Interviewer: We begin with two sequences.

The target, a phage protein from Lactobacillaceae: MKYTSFEKETLIEALELLFDKRGLNYLHQDDNGTYYPQNPDAPDEETPWDEPYDAKTANTISSLIEKLSE

The starting design, a 94-residue minibinder: SRVPTWKELQLFFNDVKKALRKEDAEAMKRALRDYLPSVKNPEARRAIREMIERVPDVIRLSKAERKEVLGRFQRVNYRGWREDLAAALRAAEQ

Predicted complex (target, then binder):
Amino acid sequence: MKYTSFEKETLIEALELLFDKRGLNYLHQDDNGTYYPQNPDAPDEETPWDEPYDAKTANTISSLIEKLSE
Amino acid sequence: SRVPTWKELQLFFNDVKKALRKEDAEAMKRALRDYLPSVKNPEARRAIREMIERVPDVIRLSKAERKEVLGRFQRVNYRGWREDLAAALRAAEQ
């Protein structure tokens, strides 16, 4: 199924809003830009975050936006 | 002068976050300056230029304040990227 340009723009906006609503902008990324679980609010990097679904959500959103923006 | 890919935008944010986490002002400014030429959207360009000037102040913020500043910065850049992409796609259809 192929989306129109407007459908793609609308979906990308919705995914960006979800990213923001879930507070995902603080997640750290590796050198390839892949999100991984950690606590971005921790005082140091030795205090890992126990929210593994946030990284999965961030990577899923990123993959969907990339596909839509091709 | 082409529109960055989504991956390139995400790597830009990662560079800014890493520099801020290390409190490395020169790395943070460098990341911002290196990305700026790829941005056409005026609001996003202004946000990046303002951030470059604010780097010393941002480094002194609390973690909660940095989170808020980065959040607003990312929202403006996502919007700017989306508008630049839409304009490029419309131009290609002509």

What does the site look like?

Designer: The target's helices present acidic E9, E13, E16 and D20 alongside nonpolar I12 and I65, while its loops supply N25 through Q29, Y35 and more acidic residues. The binder meets them with helices 1 and 4. Every structure and outcome here is computed, not measured. The best design so far is our template, and each mutant is built on it and compared with it.

Interviewer: Would you expect K67→F, in the binder's helix 4, to bind less well than the template?

Designer: No, I expect comparable binding. Lysine rests against target Y26 and hydrogen-bonds to it through its own backbone. Phenylalanine loses that bond but lies against both N25 and Y26, apparently an even trade.

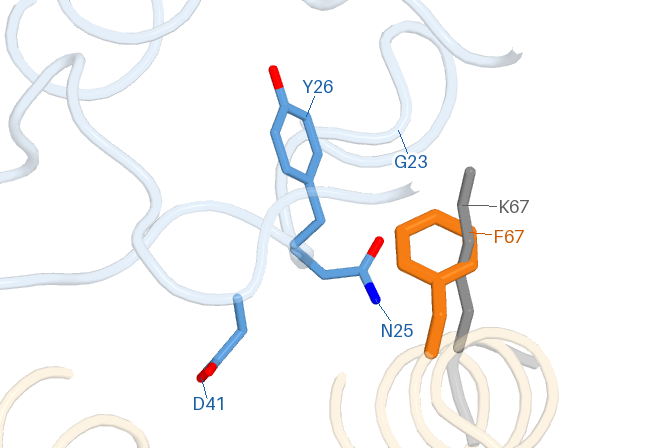
K67→F beside target N25, Y26 and D41, with the old side chain gray, the new one orange and the target's residues blue. Only one of the repeated predictions is pictured each time, with dashes for its possible hydrogen bonds; some don't hold up in repeat predictions, and the text doesn't count them.

Interviewer: With R90→K in helix 4, is the complex more or less stable?

Designer: About equally stable, by prediction. Arginine only grazes target E9 and lysine makes no lasting contact, so little seems at stake.

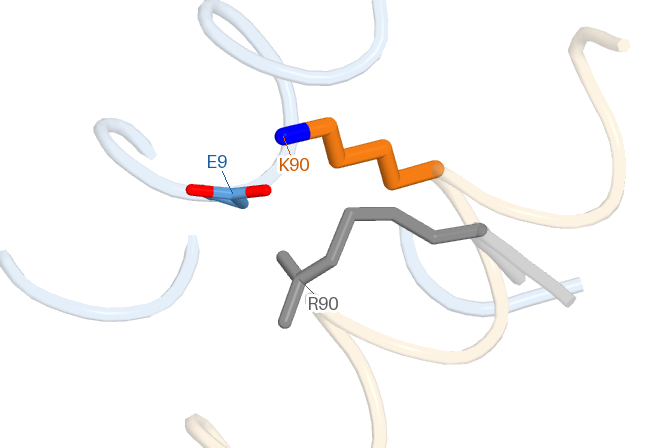
R90→K with target E9.

Interviewer: Is A86→G, one turn earlier, neutral for binding?

Designer: Yes, it is predicted to be. Alanine's methyl group sits against target E9, which glycine scarcely reaches. That small contact looks dispensable.

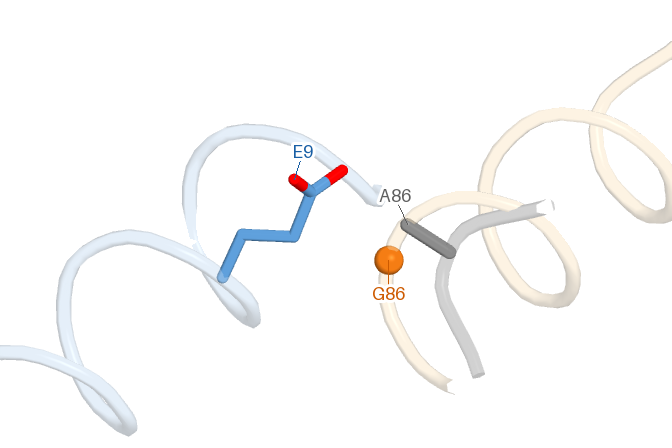
A86→G with target E9.

Interviewer: Does Q10→F, in helix 1, strengthen binding?

Designer: No, predicted binding weakens. Glutamine hydrogen-bonds to target Y35, which a phenyl ring cannot do. The mutant has no reliable modelled pose, so I can only infer that this spot prefers a flexible, polar side chain.

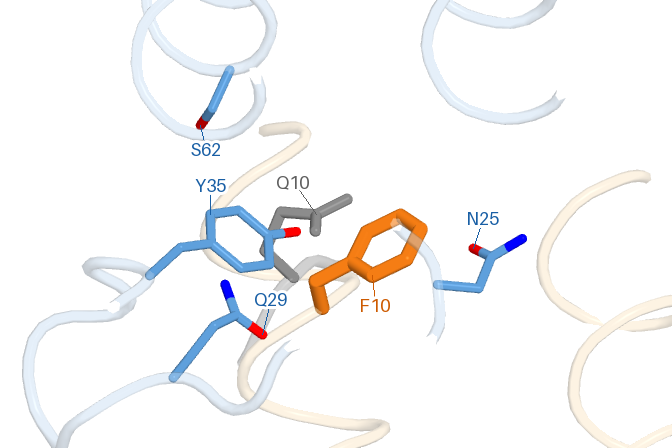
Q10→F among target N25, Q29, Y35 and S62.

Interviewer: Is weaker binding predicted for K17→Q, Y78→F and L85→S together?

Designer: No, much the same is expected. In helix 1, glutamine gives up lysine's hydrogen bonds to the target backbone at N25 and L27. In helix 4, phenylalanine keeps tyrosine's contact with target E16 and adds F19, while serine loses touch with S69. Gains may mask losses.

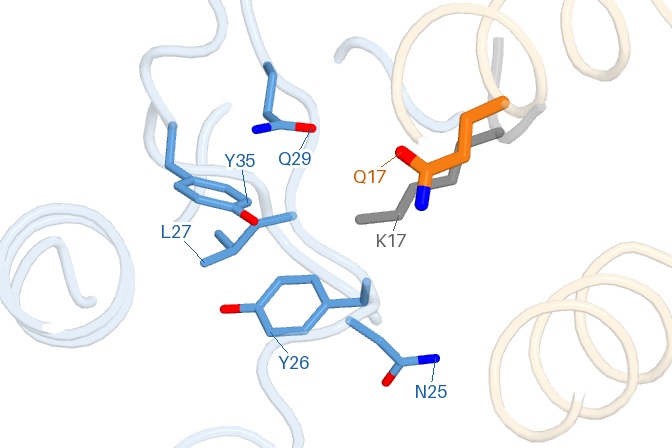
K17→Q near target N25, L27 and Q29.

Interviewer: Does L70→F, in helix 4, make the complex more or less stable?

Designer: Its modelled stability stays about level. Neither residue holds a contact with the target, and both are hydrophobic.

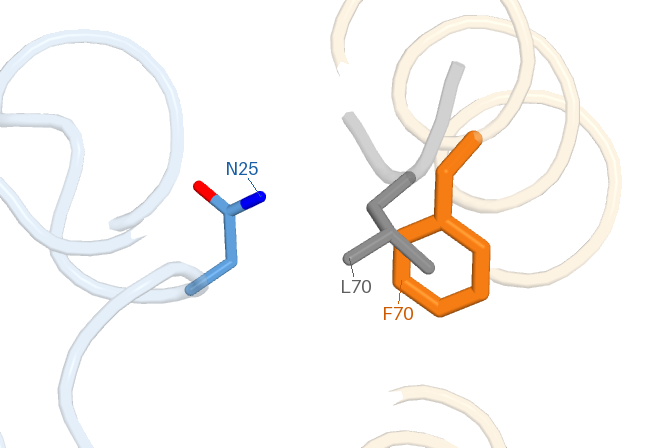
L70→F with target N25.

Interviewer: Is R82→F, also in helix 4, a neutral replacement?

Designer: No, it is predicted to be detrimental. Arginine lies along target I12, E13 and E16, forming a salt bridge with E16. Phenylalanine touches E9, I12 and E13 but lets go of E16. Contacts also shift toward the helix's end, though the likeliest cost is the lost positive charge on an acidic surface.

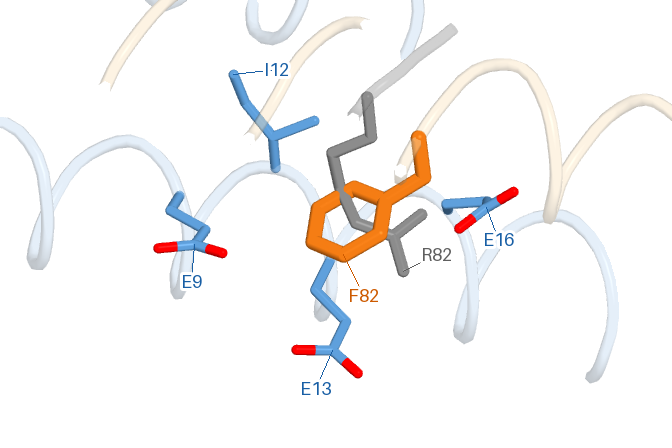
R82→F against target E9, I12, E13 and E16.

Interviewer: Does L85→V strengthen binding?

Designer: No, computed binding hardly moves. The smaller valine still reaches target S69, as leucine does. The template is still the starting design.

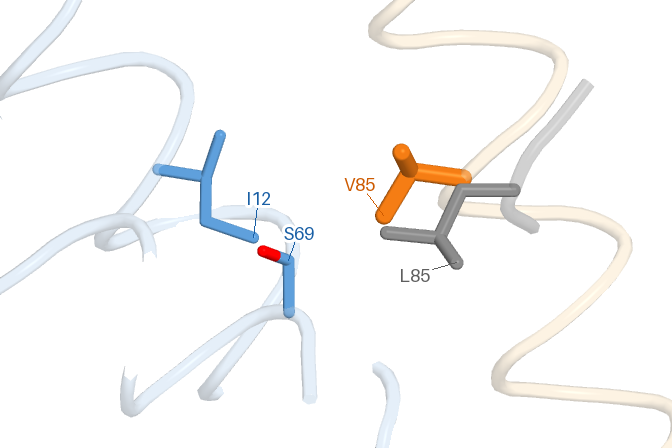
L85→V with target I12 and S69.

Interviewer: Would you expect Y78→R to bind less well?

Designer: No, I expect better binding. Tyrosine simply leans on target E16. Arginine keeps that contact and adds a salt bridge to D20 and a hydrogen bond to N25, so a long, positive side chain seems to suit this patch. This mutant becomes the template.

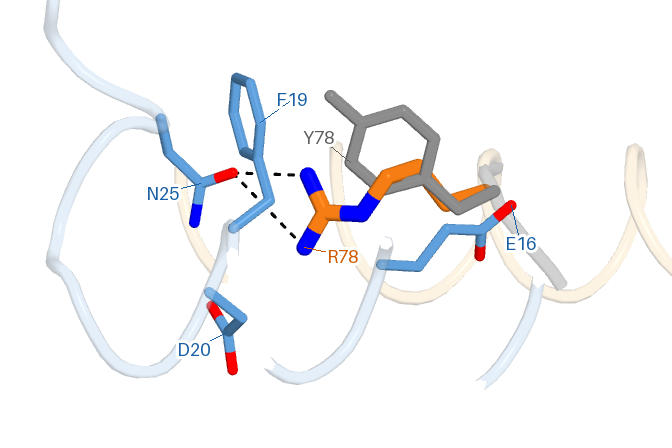
Y78→R among target E16, F19, D20 and N25.

Interviewer: With R82→F, L85→F and E93→A, all in helix 4, is the complex more or less stable?

Designer: Far less stable, the prediction says. The replaced residues hold the salt bridge to target E16, the contact with S69 and a hydrogen bond to the S5 backbone. No trustworthy pose emerges to show what takes their place. R82→F is unfavorable alone, but I can't apportion this larger loss.

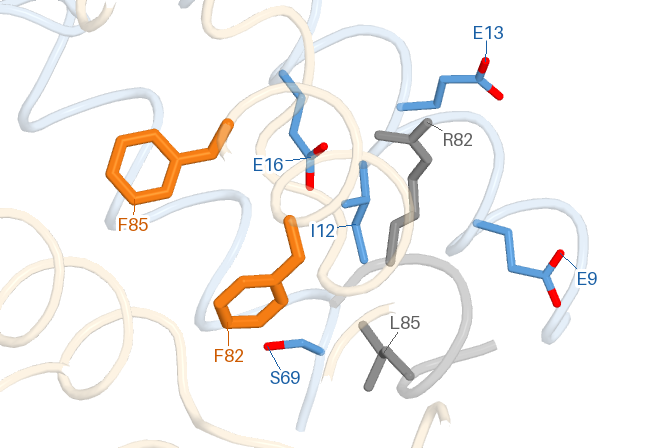
R82→F and L85→F laid onto the template's pose, near target I12, E13, E16 and S69.

Interviewer: Is D57→E, in helix 3, neutral?

Designer: Yes, it is predicted neutral. The charge is unchanged, and neither residue engages the target.

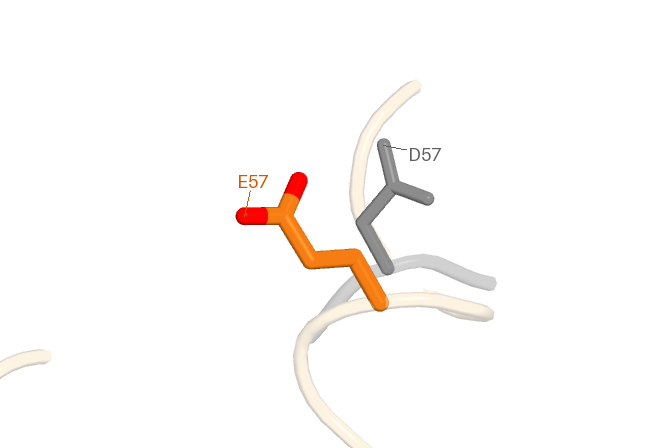
D57→E, with no target residue close enough to draw.

Interviewer: Do K17→R, K67→G and L89→M strengthen binding?

Designer: No, modelled binding gets weaker. Arginine extends lysine's backbone bonding from target N25 to L27 and touches Y26, and methionine, in helix 4, adds E9 to leucine's contact with target K8. Glycine, however, abandons Y26, and binder W6 and R21 lose hydrogen bonds while others form. I suspect the glycine, which also tends to loosen helices, but it isn't isolated.

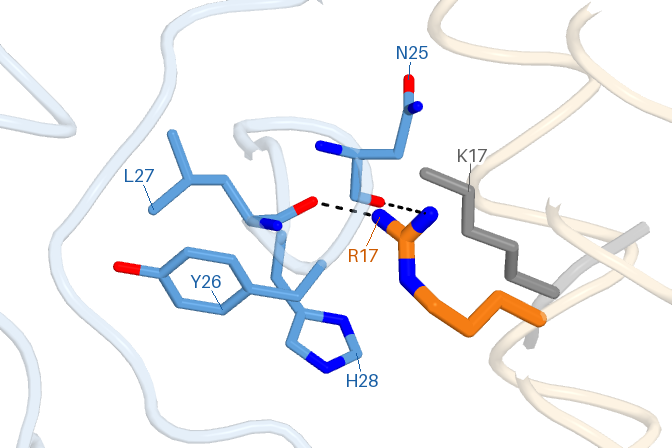
K17→R beside target N25, Y26, L27 and H28.

Interviewer: Are W6→Y, K63→R and R82→D together predicted to bind less well than the template?

Designer: Yes, weaker binding is predicted. In helix 1, tyrosine retains tryptophan's packing on target S62 and I65 and gains a backbone bond to E66, but loses E16, F19 and the hydrogen bond to S62. Position 63, at the interface's edge, picks up target P43. Aspartate puts a negative charge beside target E16 where a salt bridge was, so repulsion plausibly contributes.

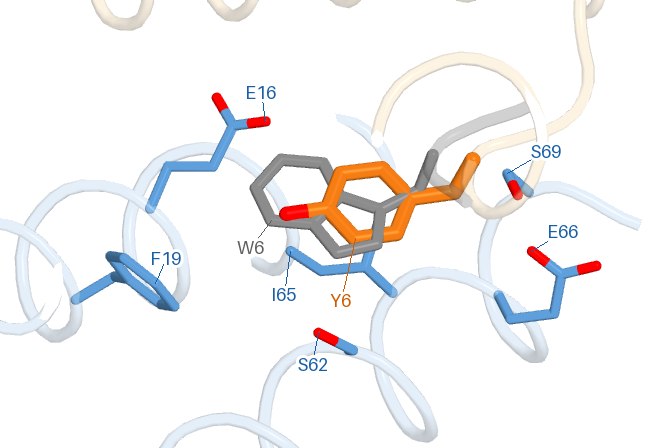
W6→Y among target E16, F19, S62, I65 and E66.

Interviewer: Does L70→R leave the complex more or less stable?

Designer: It is predicted to be far less stable. Leucine has no regular target partner and the mutant finds no dependable pose, so contacts don't explain this. Since phenylalanine is tolerated, the binder's own fold may need a hydrophobic residue here.

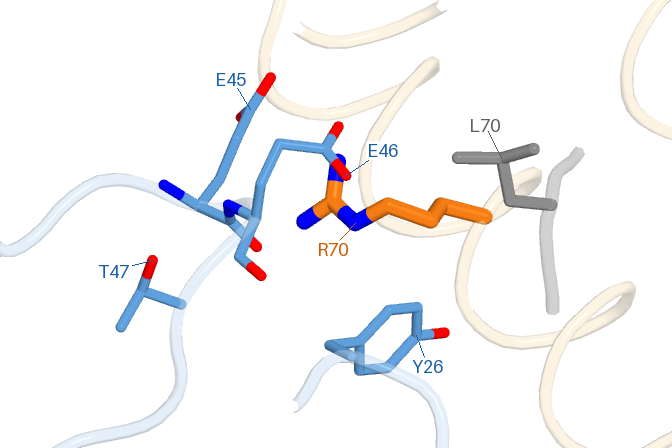
L70→R laid onto the template's pose, near target Y26, E45, E46 and T47.

Interviewer: Is K17→H neutral?

Designer: Yes, in the prediction. Histidine only brushes target N25, losing lysine's bond to its backbone. Binder N14 and Q74 gain hydrogen bonds to target H28 and N25, which may compensate.

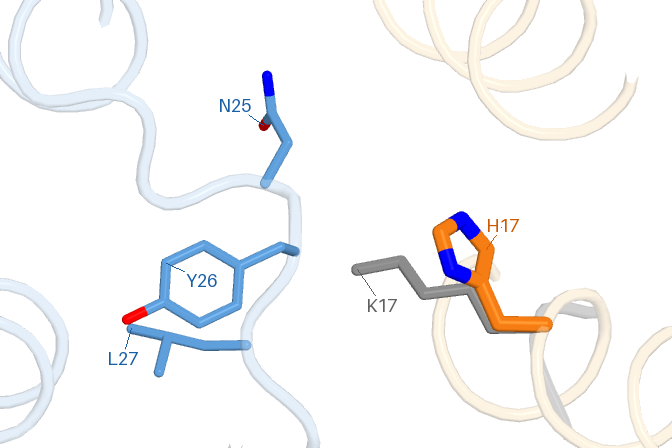
K17→H beside target N25, Y26 and L27.

Interviewer: Does R78→T strengthen binding?

Designer: No, predicted binding stays about the same. Threonine keeps the contact with target E16 but drops the bonds to D20 and N25, so those bonds may not be the whole reason arginine beats tyrosine. The template keeps R78.

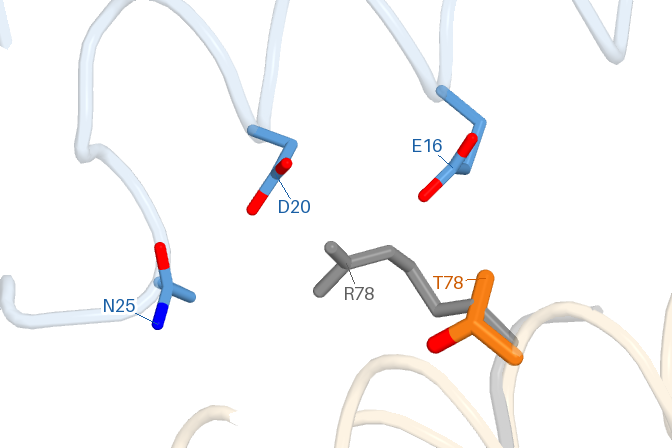
R78→T with target E16, D20 and N25.

Interviewer: Would you expect L11→K, R66→K and R82→K to bind less well?

Designer: Yes, weaker binding is expected. In helix 1, position 11 exchanges contact with target G33 for a backbone bond to Q29, and its neighbors W6, Q10 and N14 lose hydrogen bonds. Position 66 stays clear of the target. Lysine at 82 barely reaches target E13 and E16, hinting that charge alone can't stand in for arginine, though the replacements can't be separated.

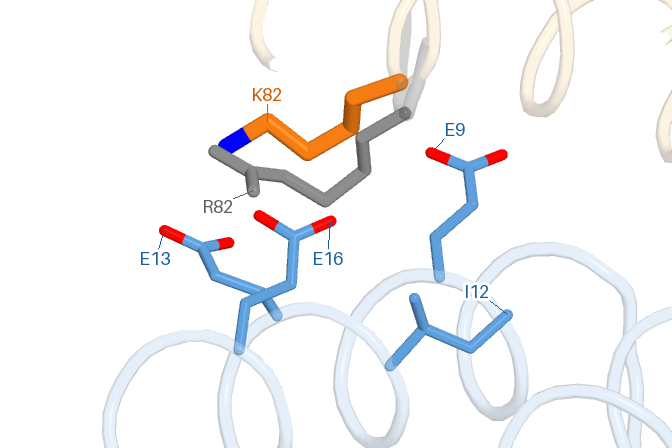
R82→K facing target E9, I12, E13 and E16.

Interviewer: With Q10→K, R21→K and K67→R, is the complex more or less stable?

Designer: Far more stable, by prediction. Where glutamine bonds only to target Y35, K10 lies against Y35 and Q29, hydrogen-bonds to S62 and the G33 backbone, and bonds to Q29 through its own backbone. K21, in helix 1, stays against target H28 but swaps a hydrogen bond there for a salt bridge to E45. R67 loses the backbone bond to target Y26, yet rests on Y26 and P40 and pairs with D41. Binder W6 and L11 shed some packing. The polar, acidic loops seem to suit these long, positive side chains, but no single replacement can take the credit. All three are kept.

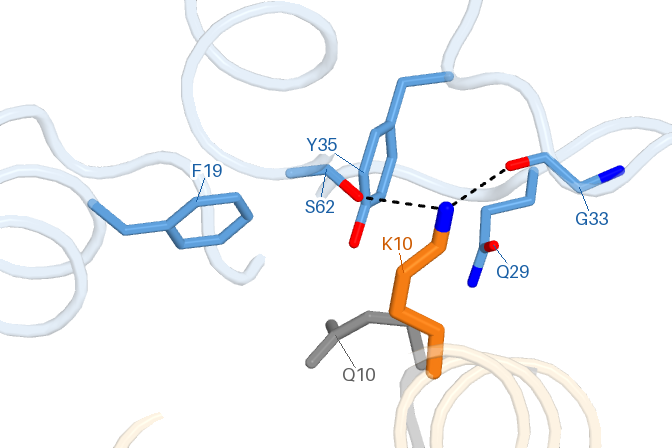
Q10→K among target F19, Q29, G33, Y35 and S62.

Interviewer: Which design is best overall?

Designer: That one, carrying Q10→K, R21→K, K67→R and Y78→R. It is predicted to bind far better than the start, with a confidently modelled interface.

Its sequence: SRVPTWKELKLFFNDVKKALKKEDAEAMKRALRDYLPSVKNPEARRAIREMIERVPDVIRLSKAERREVLGRFQRVNRRGWREDLAAALRAAEQ

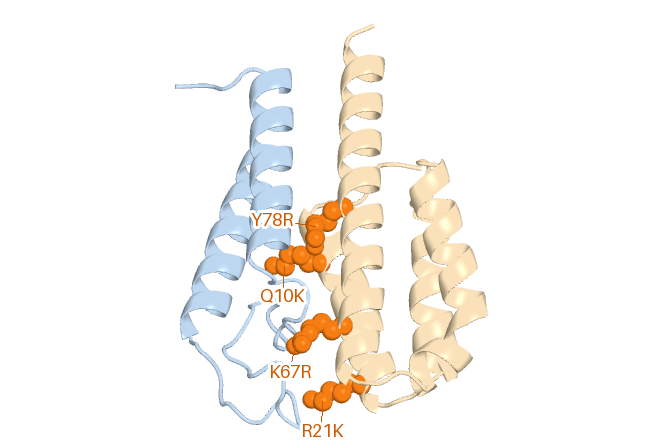
The final complex, with the target pale blue, the binder pale orange and side chains that differ from the start as orange spheres.

Interviewer: So what does this target want from a binder?

Designer: The predictions favor long, positive side chains facing its acidic residues. The clearest case is binder R82 against target E13 and E16, since every mutant replacing it fares worse. Binder R75 pairs with target D20, and R78 reaches E16 and N25, although threonine does about as well there. At the target's loops, the favored set is binder K10 by Q29 and Y35, K21 by E45, and R67 by Y26 and D41. Binder W6 and W81 provide aromatic packing on target I65, while positions 17, 85, 86 and 90 tolerate modest replacements.

The predictions argue against phenylalanine at binder positions 10 or 82 and, less certainly, against an acid at 82 or glycine at 67. Nor does positive charge help everywhere: position 70 is best left hydrophobic.